# Shaping a nanobody against an Anaeromyxobacter response regulator receiver protein

One proline, the second in a run of four, marks the site where this nanobody meets its target, a response regulator receiver protein from Anaeromyxobacter. Around it lie a largely nonpolar strand and the end of a helix that carries a glutamate.

Target sequence: MQTAPPPPSVLLLAHPTPASEDLFADLARREDLCLLRVATAAAANRTIDEMPVALVVTCPEVPVAAVESVLSHLERARPGTPVLAVRPRQPPEPAGWGERGVAVLRLPLLAGVLSRSIDVVLGMKRLG

Starting nanobody: QVQLQESGGGLVQPGGSLRLSCAASGFTFSKSYMSWVRQAPGEGREWVSSISGSGSMKFYAKSVKGRFTIARDNVKNTLYLLMDSLKSDDTAVYYCAKLSPGTKGDYDSWGQGTQVTVSS

A model of the two together, with the target as the first chain:
């Protein structure tokens, strides 16, 4: 029997800044994703508990402690959920994020890099 | 034993409106991620809309965004789809579906469907 699952849900942890809004513009246009925006780790963790989240994306202004809070929650509640962290060039993130399912993208990002990175993480093919 | 029963379908002219209902039982409705899915004649099933357990998060296919509204009543254990500005392309059997817990996005329960026909 064919199924018609909803598009994968991408949870964006970001403060509402002009820089974060620019990052979201490309994502907001995608019709093959269900995009959610939250401003705090606590809100992210509540969303993770409430619905299937296929990927968490964190924006550069999000502190390491907030990313760590979400990682710990995912490991307990939804093991295997990937995280894509957009980060400044400095300082480096804590060791071990790769083993915990975090892929890191360094600023500055060329146009389309975030969107293509999401495709890779989710195993999607958008272009033919 | 999960049960989902849709109602509210019917024949309507283009531009018209309908409200679909889905009565749910046999599970904790208020904690379940729910969807509407439709199937037009001769076609595969197409996702229409989804809503989180609390109702705080709602998602729509591009083809229905701005015209359809998903809602739920967790006291009455009922899921709704409010359809406005109906077009002939909306003609389909509409199903209420429950997603399984977890990250796979699979449906674990379906209703029997209700027919919506949009015809001039």
């Amino acid at each position: 029997m064919q199924t018609a699952p909803p598009p994968p849900s991408v949870l964006l942890l970001a403060h509402p800044t002009p820089a974060s809004e620019d990052l979201f513009a490309d994502l907001a246009r995608r019709e093959d994703l269900c995009l959610l925006r939250v401003a705090t780790a606590a809100a992210a963790n509540r969303t993770i508990d409430e619905m299937p989240v296929a990927l968490v994306v964190t924006c550069p202004e999000v502190p390491v402690a907030a990313v760590e809070s979400v990682l710990s929650h995912l490991e307990r509640a939804r093991p295997g959920t990937p995280v894509l962290a957009v980060r400044p060039r400095q300082p480096p993130e804590p060791a071990g994020w790769g083993e915990r399912g975090v892929a890191v993208l360094r600023l500055p990002l060329l146009a389309g890099v975030l969107s293509r990175s999401i495709d890779v993480v989710l195993g999607m093919k958008r272009l033919g | 034993q999960v049960q989902l029963q849709e109602s509210g379908g019917g024949l309507v002219q283009p531009g018209g409106s309908l409200r679909l209902s889905c009565a749910a039982s046999g599970f904790t409705f208020s904690k379940s991620y729910m969807s509407w899915v439709r199937q037009a004649p001769g076609e595969g099933r197409e996702w229409v809309s989804s809503i989180s357990g609390s109702g705080s998060m709602k998602f729509y296919a591009k083809s229905v965004k701005g015209r359809f509204t998903i809602a739920r009543d967790n006291v009455k254990n009922t899921l709704y789809l409010l359809m406005d500005s109906l077009k002939s392309d909306d003609t389909a059997v509409y199903y209420c579906a429950k997603l399984s817990p977890g990250t796979k996005g699979d449906y674990d329960s379906w209703g029997q469907g209700t027919q919506v026909t949009v015809s001039s």

Every structure here is modeled, and every verdict on binding is computed from those models rather than measured. Numbering runs sequentially along each chain, with no antibody scheme. Each round makes its swaps in the reference, meaning the best design so far.

## 1. S52H

The binder's Ser52, in CDR2, just grazes the target's Glu50. Suppose someone swaps in histidine: is that an upgrade for binding?

No, it is predicted to be a large downgrade. The variant has no reliable modeled placement, so we can only infer that the ring needs more room than this spot offers.

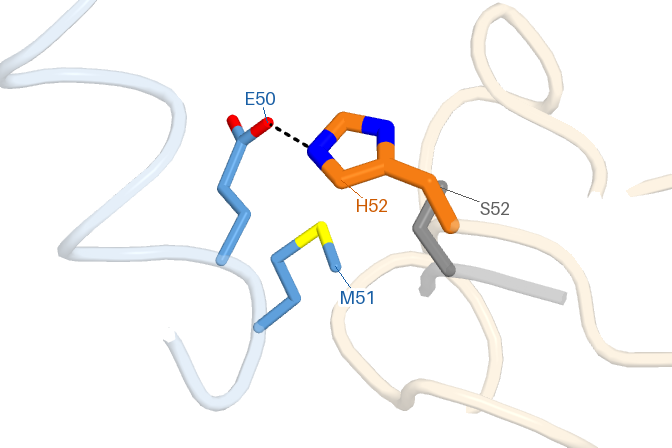
S52H beside the target's Glu50 and Met51, with the old side chain gray, the new one orange and target residues blue. Only one of the repeated predictions is pictured each time, with dashes for its possible hydrogen bonds; some don't hold up in repeat predictions, and the text doesn't count them.

## 2. Y107N

In the binder's CDR3, Tyr107 lies against the target's Ala4, Pro5 and Pro6 and hydrogen-bonds to the Ala4 backbone. Does Y107N make a better or a worse binder?

A far worse one, by prediction, with no trustworthy pose. Aromatic rings pair well with prolines, and small, polar asparagine probably cannot replace that surface.

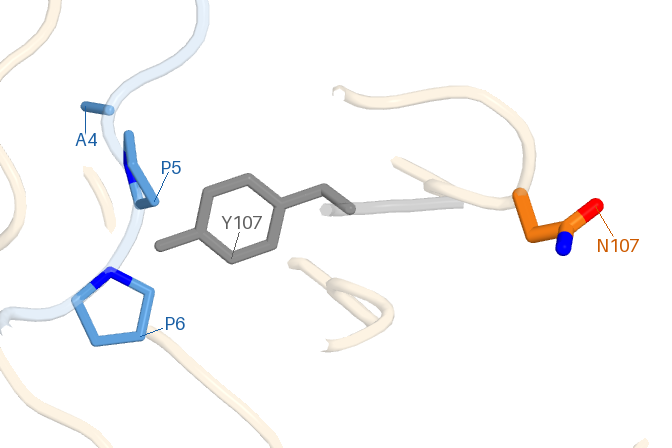
Y107N overlaid on the reference's pose, with the target's Ala4, Pro5 and Pro6.

## 3. Y107W

The same tyrosine, resting on the target's Ala4 through Pro6, now becomes tryptophan. Is this variant a poorer binder than the reference?

Yes, it is computed to be far poorer, and its placement is again uncertain. Being aromatic is apparently not enough: tyrosine's size, its hydroxyl or both may matter.

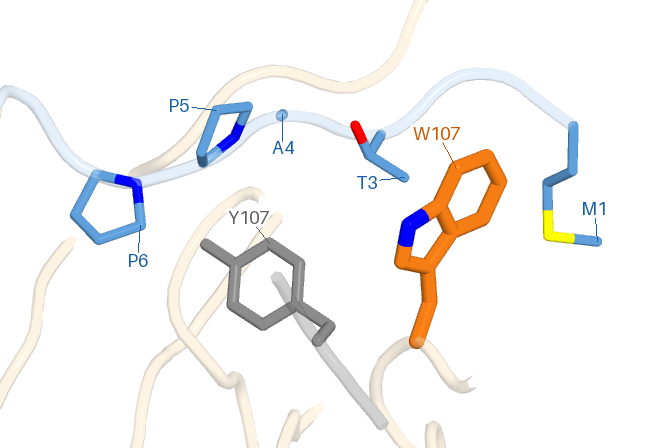
Y107W overlaid on the reference's pose, with the target's Met1 and Thr3 through Pro6.

## 4. K104T

Lys104, in the binder's CDR3, makes no lasting contact with the target. If K104T is made, does binding suffer?

No, predicted binding improves, and this becomes the reference. Thr104 nestles against the target's Pro52 and Ala54, while the binder's Tyr33 gains contact with Pro6 and its Leu99 with Pro52. A short, branched side chain likely suits this nonpolar patch better than a long, charged one.

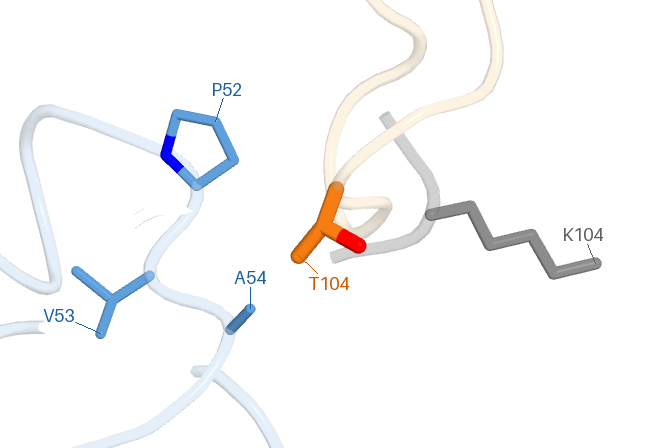
K104T with the target's Pro52, Val53 and Ala54.

## 5. G102K

The binder's nearby Gly102 has no consistent partner on the target. Would a lysine here be an upgrade?

No, the prediction is a downgrade. Lysine finds no partner either, and the binder's Tyr33, Leu99 and Trp110 lose touch with the target's Pro6, Pro52 and Thr3, respectively. Glycine may allow a CDR3 shape that supports those contacts.

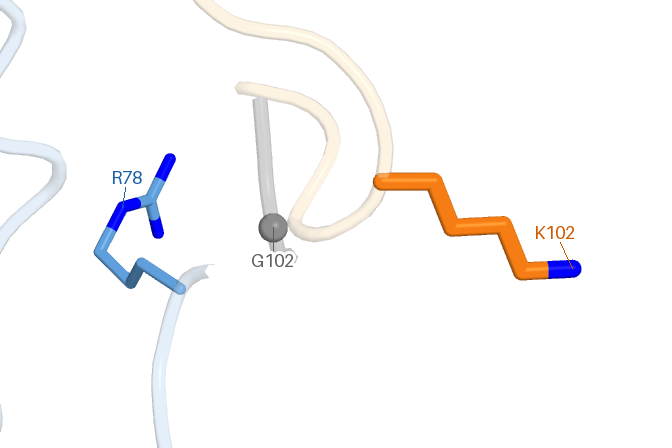
G102K with the target's Arg78.

## 6. S56G

Ser56, in the binder's CDR2, hydrogen-bonds to the target's Glu50. Would you judge S56G a better or a worse binder?

Neither; modeled binding stays comparable, and the reference keeps its serine. The hydrogen bond disappears, which suggests that it adds little, perhaps because water serves Glu50 about as well.

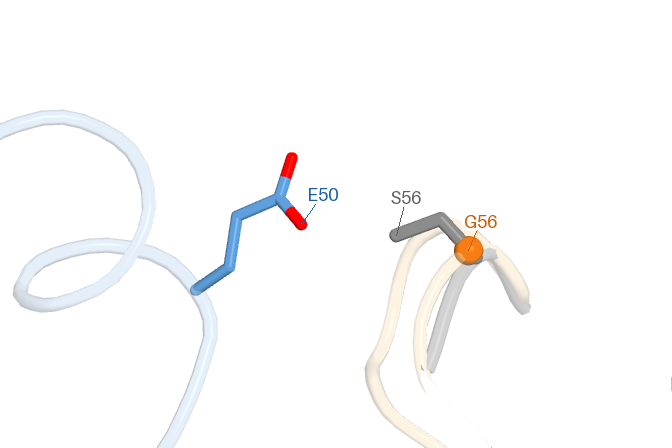
S56G with the target's Glu50.

## 7. T104Y

The binder's Thr104 sits on the target's Pro52 and Ala54. Is T104Y a poorer binder than the reference?

Yes, it is predicted to be much poorer. Tyrosine keeps both contacts, reaches the target's Pro8 and hydrogen-bonds to the backbone of Pro7 and Ser9, while the binder's Trp110 leaves Thr3. These contacts do not explain so large a drop, though fitting the bulky ring may carry a cost.

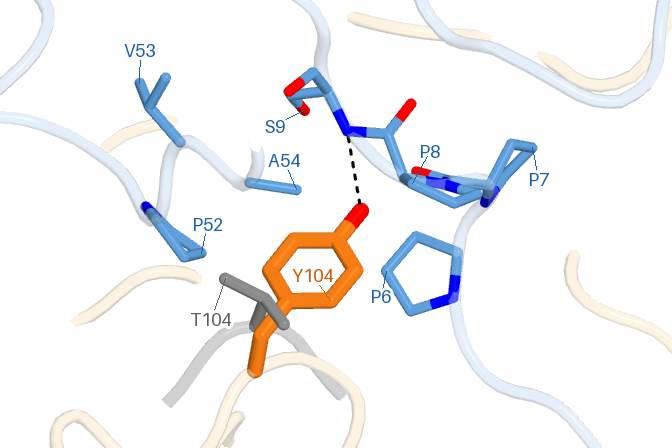
T104Y with the target's Pro6 through Ser9 and Pro52 through Ala54.

## 8. G105R

Gly105, in the binder's CDR3, only brushes the target's Pro5. If it becomes arginine, does binding suffer?

No, binding is expected to improve, and G105R joins K104T in the reference. Arg105 leans on Pro5 and uses its own backbone to hydrogen-bond to the target's Gln2. That hold on the target's N-terminal stretch seems to outweigh the packing lost between the binder's Trp47 and Pro5, and between its Tyr107 and Ala4.

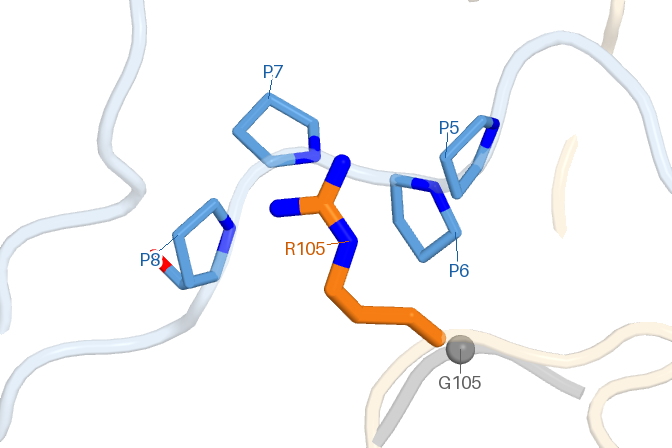
G105R with the target's Pro5 through Pro8.

## 9. R105M

The binder's Arg105 now touches the target's Gln2 and Pro5. Suppose methionine takes its place: is that an upgrade?

No, it is a steep downgrade in predicted binding. Methionine settles instead on the target's Pro6, Pro8 and Pro52. The binder's Tyr33 loses Pro6, and its Leu99 and Thr104 lose Pro52, although CDR3 gains contacts with the target's Arg78 and Ala4. The nonpolar side chain may be displacing its neighbors from their prolines.

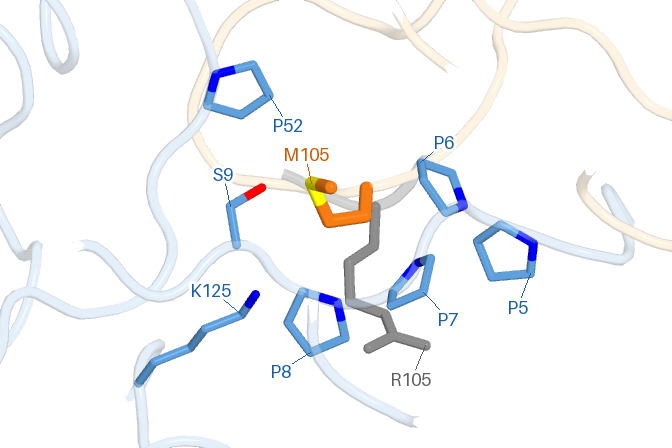
R105M with the target's Pro5 through Ser9, Pro52 and Lys125.

## 10. T104L/Y107F

The binder's Thr104 covers the target's Pro52 and Ala54, while its Tyr107 lies along Gln2, Pro5 and Pro6, hydrogen-bonding to Gln2 and the Ala4 backbone. Does T104L/Y107F give a better or a worse binder?

A far worse one, according to the prediction, with no dependable pose. Phenylalanine lacks tyrosine's hydroxyl and leucine is bulkier than threonine, so either swap or both could be responsible.

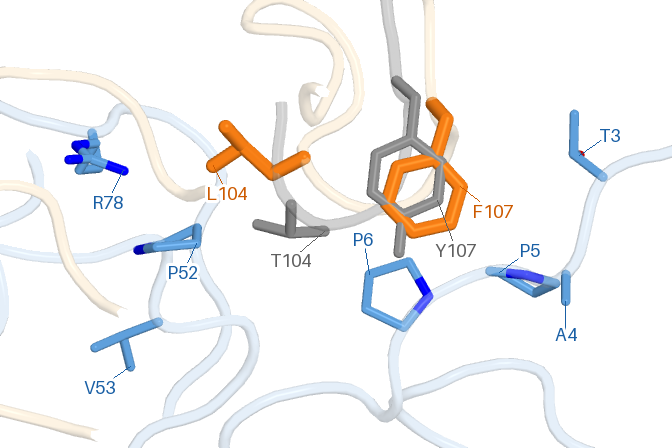
T104L/Y107F with the target's Thr3 through Pro6, Pro52, Val53 and Arg78.

## 11. S54G/F59L

In the binder's CDR2, Ser54 hydrogen-bonds to the target's Glu50 through both backbone and side chain, and Phe59 spans the target's Cys34, Leu36 and Met51. Is S54G/F59L a poorer binder than the reference?

Yes, its computed binding is far poorer. Gly54 scarcely reaches Glu50, and Leu59 keeps only Cys34. The binder's Tyr33 loses Pro6 and Pro52, and its Lys62 loses a salt bridge to the target's Glu31, though its Tyr107 regains packing on Ala4. Removing the broad phenyl ring is a plausible cause, but neither swap is tested alone.

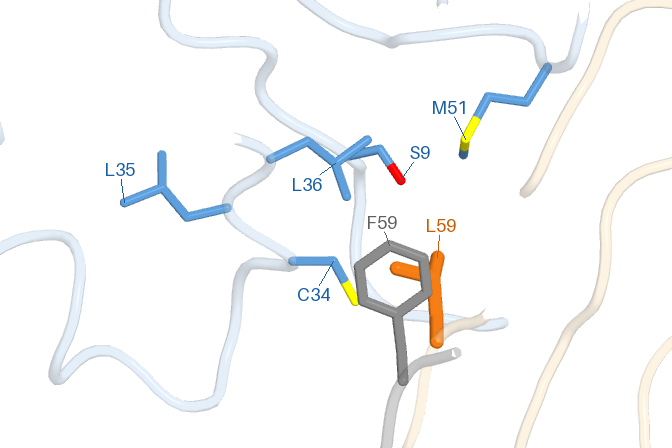
F59L with the target's Ser9, Cys34, Leu35, Leu36 and Met51.

## 12. T104V

If the binder's Thr104, still against the target's Pro52 and Ala54, becomes valine, does binding suffer?

No, it is predicted to hold steady, and threonine stays in the reference. Valine has nearly the same shape and touches the same residues, suggesting that compact branching matters more here than the hydroxyl.

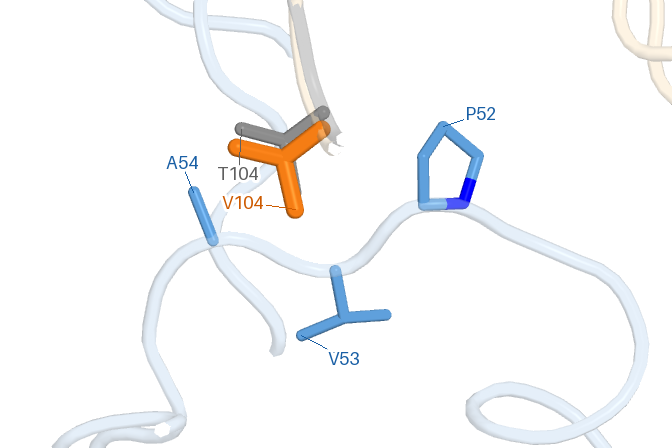
T104V with the target's Pro52, Val53 and Ala54.

## 13. Y33F

Tyr33, in the binder's CDR1, meets the target's Pro6, Met51 and Pro52. Would phenylalanine be an upgrade?

No, it is a modeled downgrade. The ring keeps Met51 and Pro52 but loses Pro6, as does the binder's Leu99. The binder's Trp47 trades the target's Cys34 for Pro5, and its Met57 leaves Leu36. Although no hydrogen bond to the target is seen, the hydroxyl may help seat this cluster.

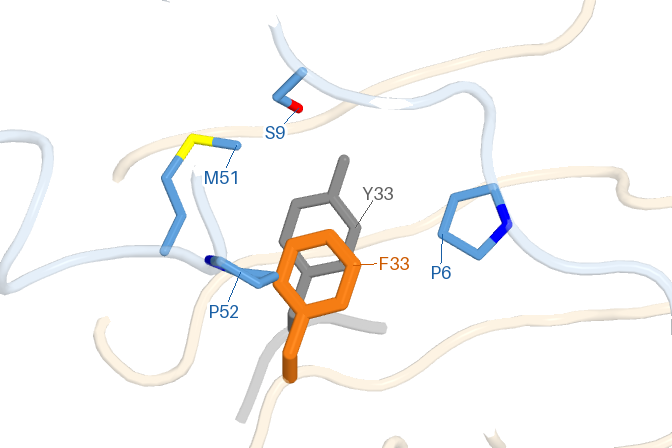
Y33F with the target's Pro6, Ser9, Met51 and Pro52.

## 14. S54G/M57Y

The binder's Ser54 hydrogen-bonds to the target's Glu50, and its Met57 rests on Leu36, Thr47 and Met51. Do you expect a better or a worse binder from S54G/M57Y?

A better one, by prediction, and both swaps enter the reference. Tyr57 keeps methionine's contacts, adds packing on Glu50 and hydrogen-bonds to Thr47 and Glu50, while the binder's positions 54 and 56 give up their bonds to Glu50. Tyrosine plausibly serves both the nonpolar patch and its polar rim, though the gain belongs to the pair.

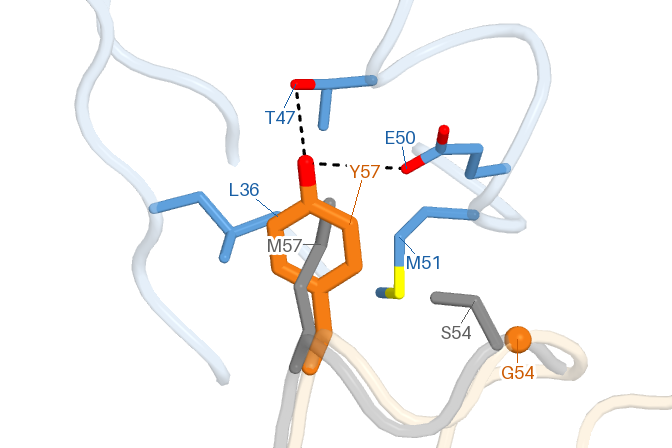
S54G/M57Y with the target's Leu36, Thr47, Glu50 and Met51.

## 15. Y33M/T104L

The binder's Tyr33 contacts the target's Pro6, Met51 and Pro52, and its Thr104 contacts Pro52 and Ala54. If Y33M/T104L is made, does binding suffer?

Yes, predicted binding suffers greatly. Met33 retains only Met51 and Leu104 only Pro52. The binder's Leu99 also loses Pro52, while its Trp47 picks up Pro5. Shape seems to count for more than nonpolar character alone, but the two swaps' effects cannot be separated.

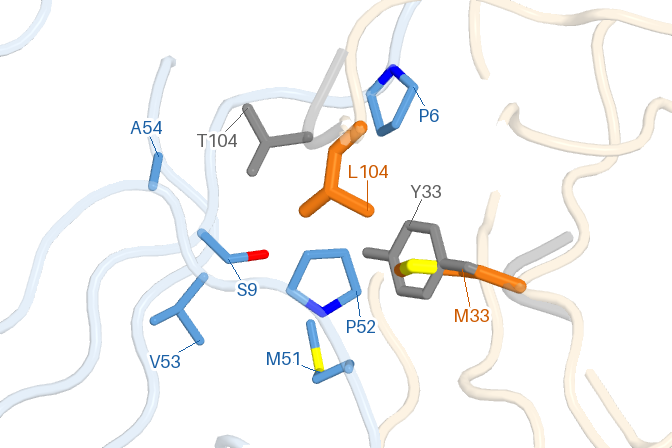
Y33M/T104L with the target's Pro6, Ser9 and Met51 through Ala54.

## What this target wants

The best design is that of round 14, which carries S54G/M57Y/K104T/G105R and is predicted to bind far better than the start, with a confidently modeled interface.

Final nanobody: QVQLQESGGGLVQPGGSLRLSCAASGFTFSKSYMSWVRQAPGEGREWVSSISGGGSYKFYAKSVKGRFTIARDNVKNTLYLLMDSLKSDDTAVYYCAKLSPGTTRDYDSWGQGTQVTVSS

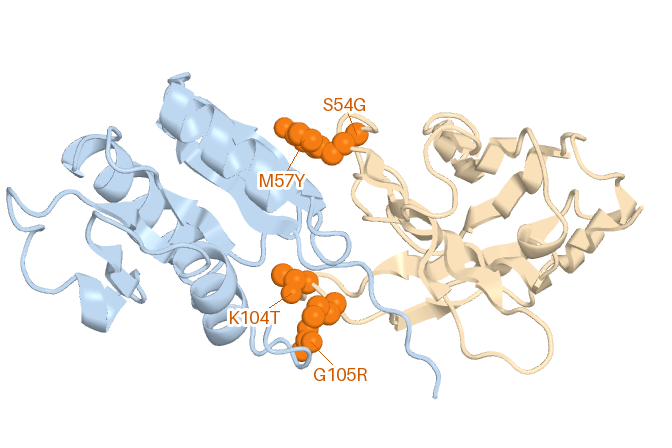
The whole final complex, with the target pale blue, the binder pale orange and the side chains that differ from the start as orange spheres.

The predictions favor rings against the target's prolines. The binder's Tyr107 follows Ala4 through Pro6, and its Tyr33 bridges Pro6, Met51 and Pro52, supported by its Trp47 and Leu99. Over the target's Leu36 and Met51, the favored design places Phe59 and Tyr57, the latter also bonding to Thr47 and Glu50, though both positions are tested only in paired swaps. The binder's Lys62 adds a salt bridge to the target's Glu31.

Within CDR3, the predictions favor glycine over lysine at 102, compact threonine or valine at 104, and arginine over glycine or methionine at 105. In CDR2, the Ser56 hydrogen bond appears dispensable. They argue against histidine at 52, long or bulky side chains at 104, and the tested replacements for Tyr33 and Tyr107, even the aromatic ones.